# Reading a nanobody interface, one mutant at a time

The target is a bacterial DUF1874 domain-containing protein.

Target sequence: MKLGLLNTSICTACGTFKLEDLTIEEAKKIAKENKNNLLSAIGHDSTAEIMSEILEVPVEVNRIQFVQEAGQAALVFKILGRPKEGQILDKKAVEEIGYKFQLLGRLD

Starting nanobody, with each chain numbered sequentially as shown: EVQLLESGGGLVQPGGSLRLSCAASGFLIDNDVISWVRQAPGKGPEWVSGIIIVTDFTYYARSVEGRFTISRDNSKNTLYLQMNSLRAEDTAVYYCAKVPGLDLRPTPEDFDHRGQGTLVTVSS

Structure prediction before any mutation:
Amino acid sequence: MKLGLLNTSICTACGTFKLEDLTIEEAKKIAKENKNNLLSAIGHDSTAEIMSEILEVPVEVNRIQFVQEAGQAALVFKILGRPKEGQILDKKAVEEIGYKFQLLGRLD
Amino acid sequence: EVQLLESGGGLVQPGGSLRLSCAASGFLIDNDVISWVRQAPGKGPEWVSGIIIVTDFTYYARSVEGRFTISRDNSKNTLYLQMNSLRAEDTAVYYCAKVPGLDLRPTPEDFDHRGQGTLVTVSS
Repeated sequence: MKLGLLNTSICTACGTFKLEDLTIEEAKKIAKENKNNLLSAIGHDSTAEIMSEILEVPVEVNRIQFVQEAGQAALVFKILGRPKEGQILDKKAVEEIGYKFQLLGRLD
Repeated sequence: EVQLLESGGGLVQPGGSLRLSCAASGFLIDNDVISWVRQAPGKGPEWVSGIIIVTDFTYYARSVEGRFTISRDNSKNTLYLQMNSLRAEDTAVYYCAKVPGLDLRPTPEDFDHRGQGTLVTVSS
């Protein structure tokens, strides 16, 4: 089963979900351990590039409607604010704004 | 070679507690997804609990949620299952099992490795 890559924590179906914050180190570890088994739902090139740099694995751009399956985990990248008008969204900008990773598990 | 050794089973009265251990050798637990699975006499195997070791993400079957707690000690390369408020229907042989990939709800056919098990008997 593939590890989802998302930029929002959302329950895509009725079920039991568990959401936990991760440290950056934990996010990097789970991404690297699953680097050949990722399902990206990241729709913007800038977000995919930033995630790739932070996680140290390639994150593909993939404009899909993600529906999380029972038993599937998803790694969520969350930017903790909005960039300033006209600001180019890169890793430095995201670090200034703040970000975190979360793990969203669907249990049933 | 990969080996898993369960211990800590025994006879306990309803409402009692036990702590199971799963000692791993031949691999480091901190790189795996590991589950507790149980098999009652005459029944098929039932998944009980799992942990994503690298993130400490723990999860449980509904039948044991709130009563059982999975944990680990990387310094001892050991996984634990704390079982509280035990019931007769918890009587089973308990196994720890290494699960391929990142599947939070594996089937018994998906397990790469498992131990010989430890018997838990809950009886008056």

The structures and binding effects described here are computed rather than measured, and they may be mistaken.

## CDR3 and CDR2 against the target's strands and helix

What happens when the binder's CDR3 takes the mutation L102→T?

Result: Predicted binding is reduced. L102 rests against target L3 and A73, two nonpolar strand residues, whereas threonine reaches neither and touches target I30 instead. A shorter, more polar side chain probably covers this patch less well. The starting design remains the incumbent, the best design so far.

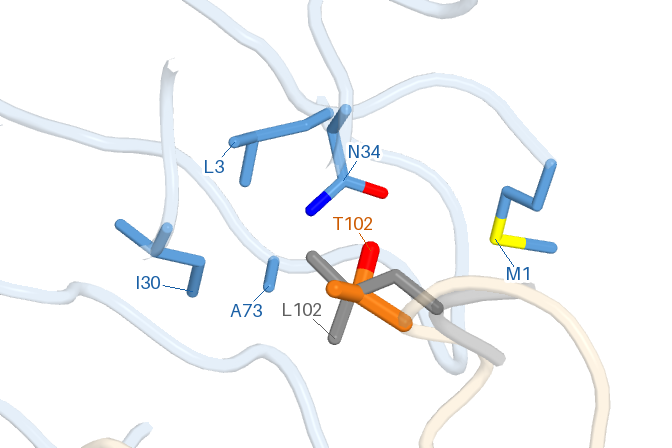
Binder L102→T near target L3, I30 and A73, with the old side chain gray, the new one orange and target residues blue. Throughout, dashed lines are the polar contacts of just the one model drawn; only those that persist from model to model count as bonds in the text.

How does V54→H fare in the binder's CDR2?

Result: Predicted binding is essentially unchanged, and the incumbent stays. Valine lies against I30 and E33 on the target's helix, while histidine meets target K29. Binder T55 also loses target I30, and binder T58 loses a hydrogen bond to target K18. The new contact may offset these losses.

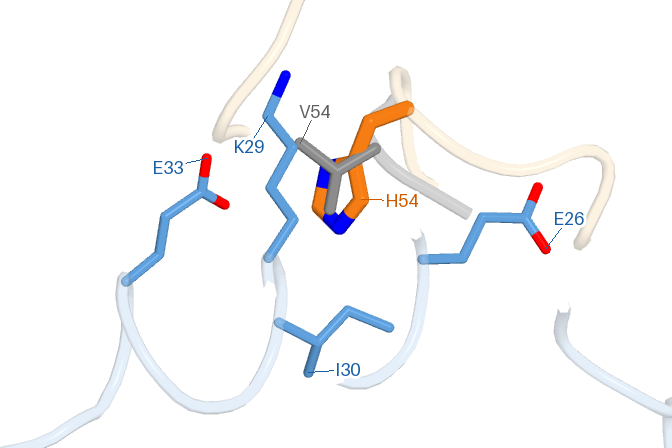
Binder V54→H beside target E26, K29, I30 and E33.

What if the binder gains two aromatic rings, through T58→Y in CDR2 and L102→F in CDR3?

Result: This mutant is a poorer predicted binder. T58 hydrogen-bonds to target K18, but tyrosine makes no lasting contact. F102 keeps target A73 and trades target L3 for L103. Binder T55 also loses target L22 and I30, and binder F57 loses target L103. The weakened CDR2 contacts may explain the drop, though neither mutation can be blamed alone.

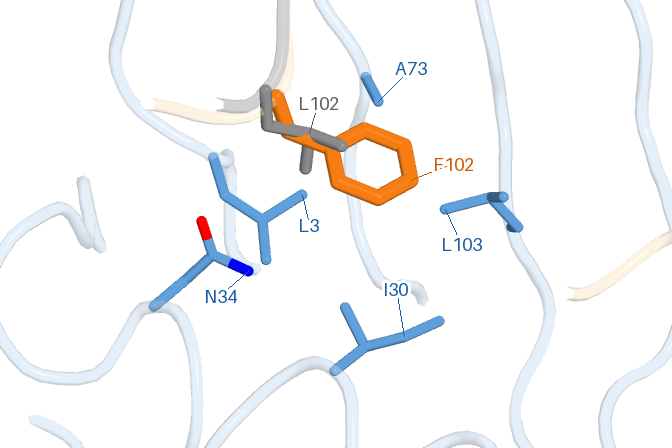
Binder L102→F among target L3, I30, N34, A73 and L103.

What does removing a CDR3 side chain with L104→G do to the binder?

Result: The mutant ranks far worse. L104 fits against target G71 and G105, and its backbone hydrogen-bonds to that of G71. With glycine, the model finds no reliable placement for the binder. Glycine could still form a backbone bond, so lost packing and added flexibility are the likelier causes.

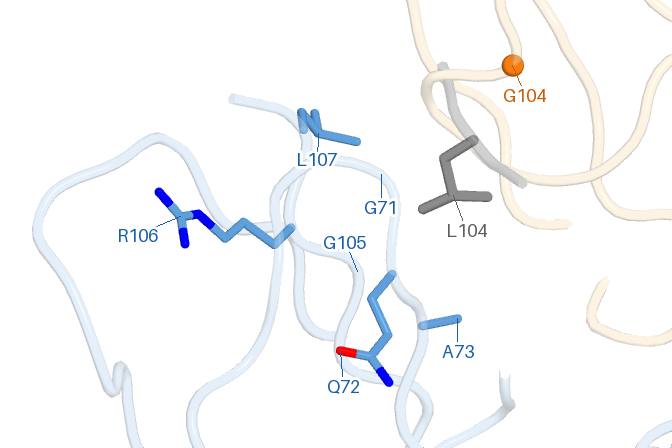
Binder L104→G, laid onto the incumbent's pose, near target G71, G105 and L107.

## CDR1 and CDR2 around the helix

How does the binder respond to N31→Y in CDR1 together with T55→P in CDR2?

Result: The pair is expected to hurt. N31 only grazes target E33, and tyrosine leans on target K29. Proline keeps threonine's contact with target L22, loses I30 and adds E26 and L103. Binder V54 likewise gains target E26 and loses I30. Uncovering the nonpolar I30 may cost more than the new contacts repay, but the two mutations' effects cannot be separated.

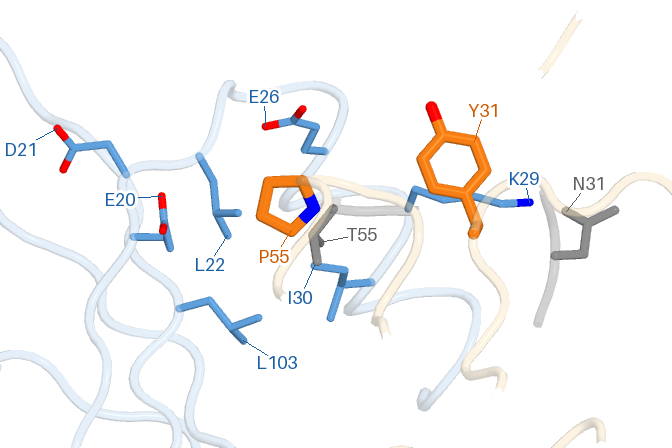
Binder T55→P and N31→Y with target L22, E26, K29, I30 and L103.

What about a positive charge in the binder's CDR2, from V54→R?

Result: By the model, this mutant is far less likely to bind. Valine sits against target I30 and E33, whereas the arginine mutant has no dependable pose. Nearby glutamates might seem to invite a positive charge, but arginine is perhaps too long, or too costly to strip of water, to settle here.

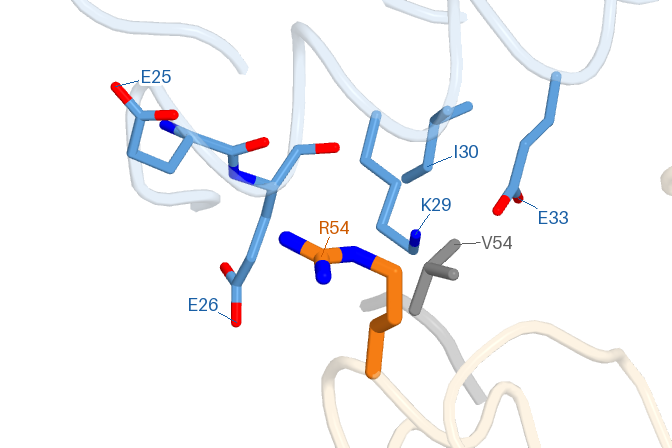
Binder V54→R near target E25, E26, K29, I30 and E33.

What follows when D32→Q removes a negative charge from the binder's CDR1?

Result: Predicted binding is improved, and this mutant becomes the incumbent. Neither aspartate nor glutamine touches the target consistently, so the contacts do not explain the gain. An effect on loop shape or overall charge is possible.

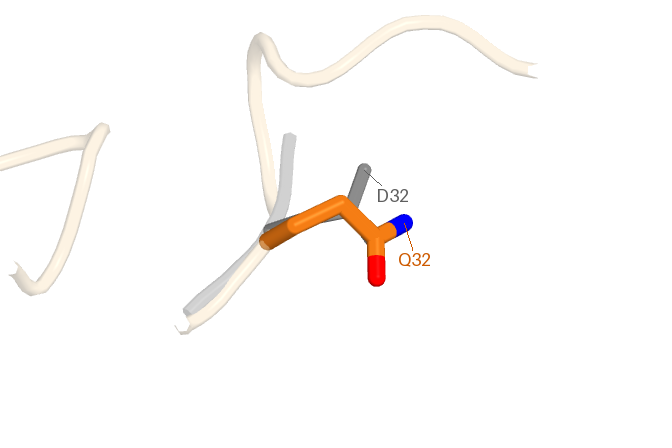
Binder D32→Q, with no target residue close enough to be drawn.

## Around target G71 and the neighboring strands

With Q32 carried forward, how does the binder fare with D56→R in CDR2 and L104→S in CDR3?

Result: Predicted binding is sharply reduced. In the incumbent, D56 only brushes target E20, while L104 bonds to the backbone of target G71 and nestles against G71, G105 and L107. The mutant cannot be placed with confidence. Losing the leucine is a plausible cause, given the glycine mutant, although the arginine may contribute.

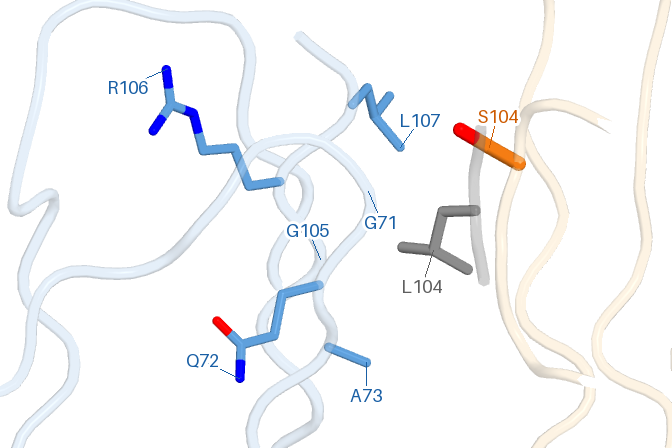
Binder L104→S, laid onto the incumbent's pose, near target G71, G105 and L107.

What does R105→K, a swap of positive residues, do in the binder's CDR3?

Result: The mutant ranks about the same, so arginine stays. R105 lies along the target's loop residues A70, G71 and L107, which lysine only skims. Close packing at this position appears to add little.

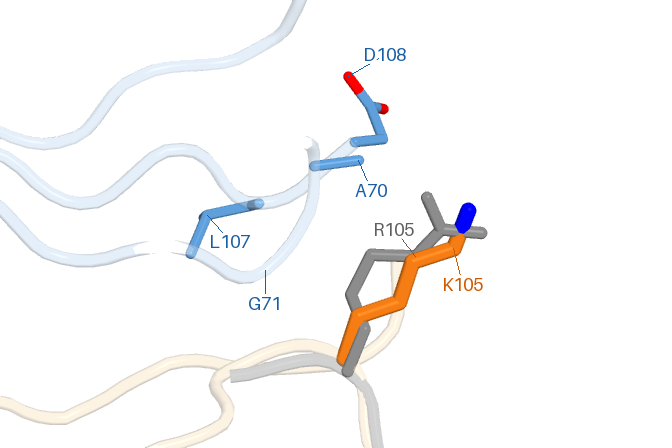
Binder R105→K beside target A70, G71, L107 and D108.

How does L102→Q in the binder's CDR3 compare with the incumbent?

Result: It is a much poorer predicted binder. Glutamine gives up leucine's contacts with target L3 and A73 and lies against I30 and N34 on the target's helix. Threonine leaves the same patch, which suggests that these strand residues need a hydrophobic partner and that helix contacts are no substitute.

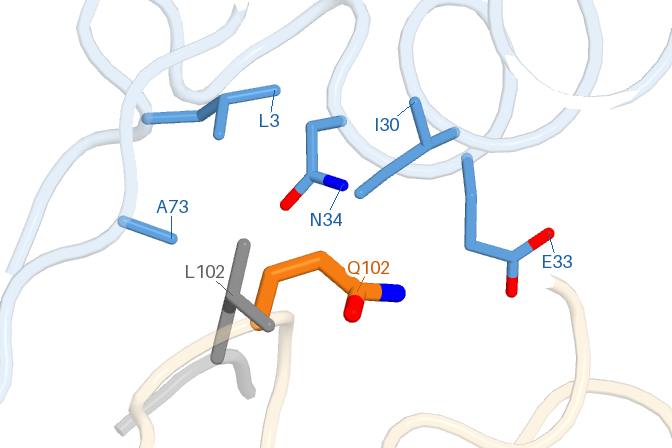
Binder L102→Q among target L3, I30, E33, N34 and A73.

## The helix face and CDR1

What happens when the binder's CDR1 takes N31→F alone?

Result: The mutant ranks worse. Both asparagine and phenylalanine rest on target E33, so the contacts offer no direct explanation. A polar amide may simply be a better neighbor for a charged glutamate than a nonpolar ring is.

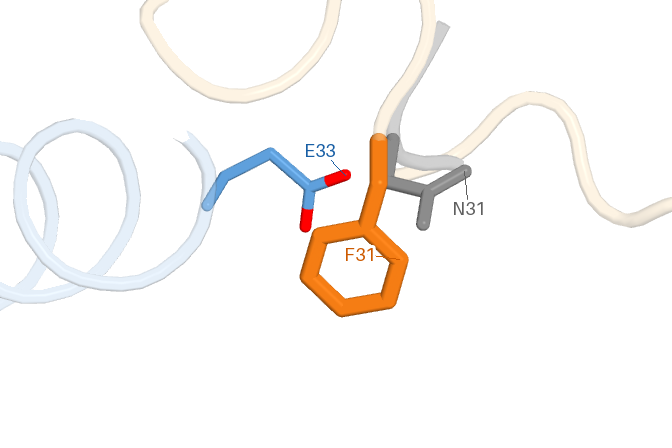
Binder N31→F next to target E33.

What does one extra carbon, from V54→I, do in the binder's CDR2?

Result: This mutant is a better predicted binder and takes over as the incumbent. In the Q32 design, valine contacts only target I30, whereas isoleucine spans K29, I30 and E33. Binder T55 also gains target L103. Isoleucine probably covers more of the helix, including the hydrocarbon stems of its charged residues, while staying branched and nonpolar.

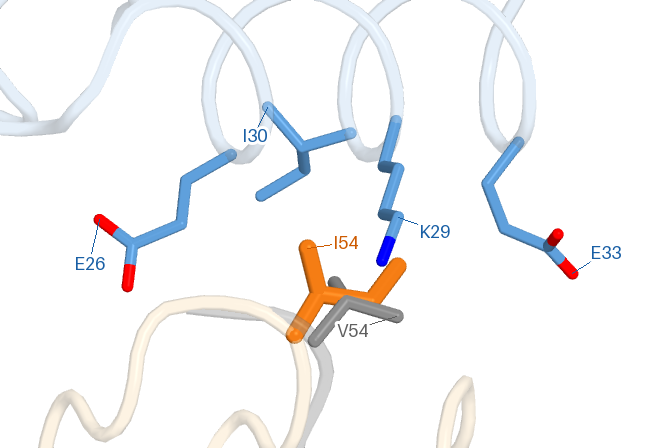
Binder V54→I against target E26, K29, I30 and E33.

With Q32 and I54 in place, what is the effect of I34→M in the binder's CDR1?

Result: Predicted binding stays about level, and the mutation is not kept. Neither side chain holds a contact with the target. Binder T55 loses target L103 and binder L104 loses target L107, apparently at little cost.

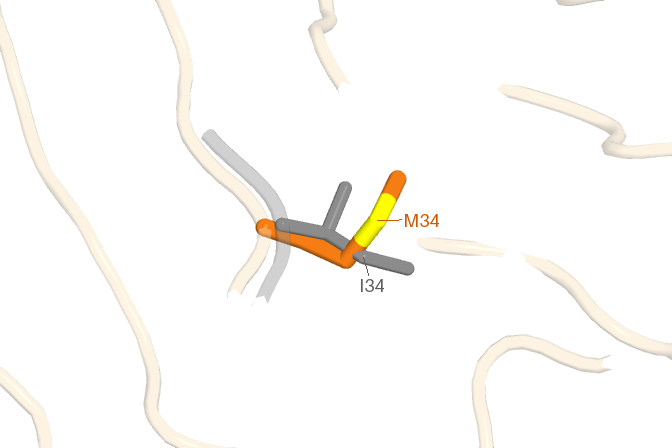
Binder I34→M, with no target residue near enough to be shown.

How does a smaller polar residue, from N31→S, fare in the binder's CDR1?

Result: The model makes this mutant less likely to bind. In the incumbent, N31 touches target E33 and hydrogen-bonds to it, while serine, probably too short, has no stable contact. Binder T58 also loses a hydrogen bond to target K18, and binder T55 and L104 lose target L103 and L107, respectively. Those side losses also occur in mutants that rank level, which points to E33 as the loss that matters.

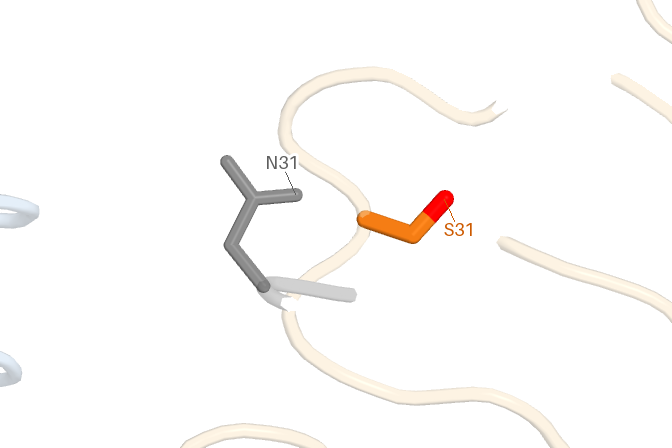
Binder N31→S, with the old binder laid onto the new pose and no target residue close enough to be drawn.

## CDR3 beside the target's loops

What happens when the binder's CDR3 takes both P100→K and D103→T?

Result: The pair is expected to help, and both mutations join the incumbent. Position 100 has no persistent target contact with either residue, and position 103 only grazes target M1 and G71 before and after. The contacts therefore leave the gain unexplained. A more positive loop or an altered backbone could be responsible, and neither mutation can take the credit alone.

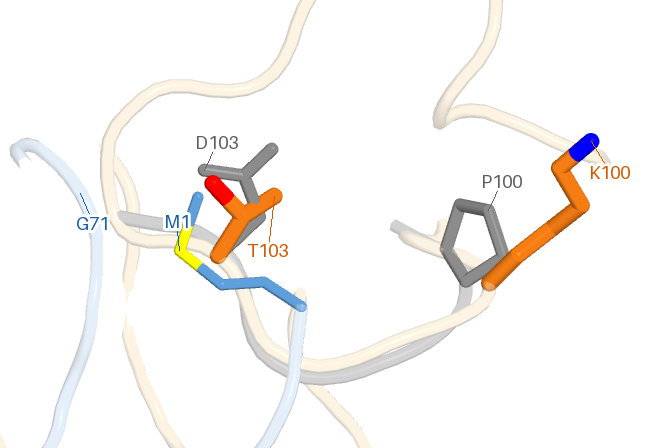
Binder D103→T and P100→K with target M1 and G71.

In this altered CDR3, how does the binder respond to R105→K?

Result: Predicted binding is again about the same, and the incumbent stands. As before, arginine lies against target A70, G71 and L107, and lysine makes only glancing contact with them. Either long, positive side chain seems acceptable.

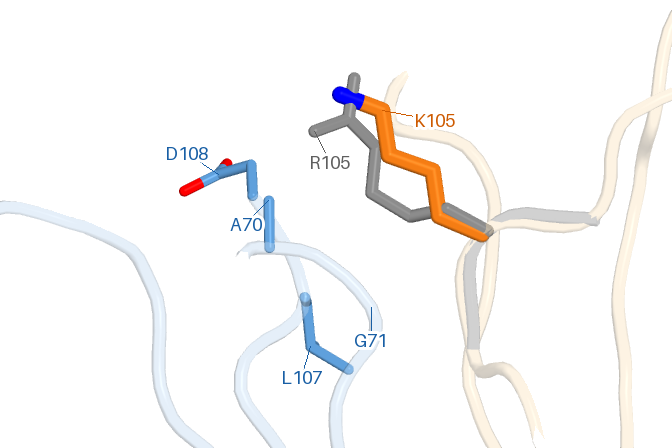
Binder R105→K near target A70, G71, L107 and D108.

## The whole interface

The best design of the series carries D32→Q, V54→I, P100→K and D103→T. It is a far better predicted binder than the start, and its interface is modelled with confidence.

Final sequence: EVQLLESGGGLVQPGGSLRLSCAASGFLIDNQVISWVRQAPGKGPEWVSGIIIITDFTYYARSVEGRFTISRDNSKNTLYLQMNSLRAEDTAVYYCAKVKGLTLRPTPEDFDHRGQGTLVTVSS

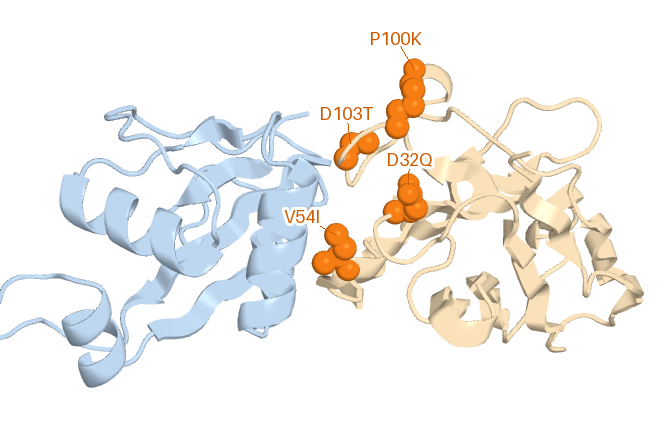
The final complex, with the target pale blue, the binder pale orange and the side chains that differ from the start as orange spheres.

The predictions favor two leucines in the binder's CDR3: L102 on target L3 and A73, and L104 on target G71, G105 and L107, with a backbone hydrogen bond to G71. Binder position 105 accepts arginine or lysine.

In CDR2, they favor a branched, nonpolar residue at position 54, with isoleucine the best of those tried against the target's helix. The best design also keeps binder T55 on target L22, I30 and L103, and binder T58 hydrogen-bonded to target K18. Its aromatic F57 and Y59, never varied here, cover target K18, E20, L103 and L107. In CDR1, asparagine is preferred at position 31, beside target E33. Binder Q32 and the pair K100 and T103 are favored despite little or no direct contact.

The predictions argue against polar residues at binder position 102, glycine and probably serine at 104, arginine at 54, and phenylalanine or serine at 31. They also disfavor T58→Y with L102→F, and N31→Y with T55→P, each judged only as a pair.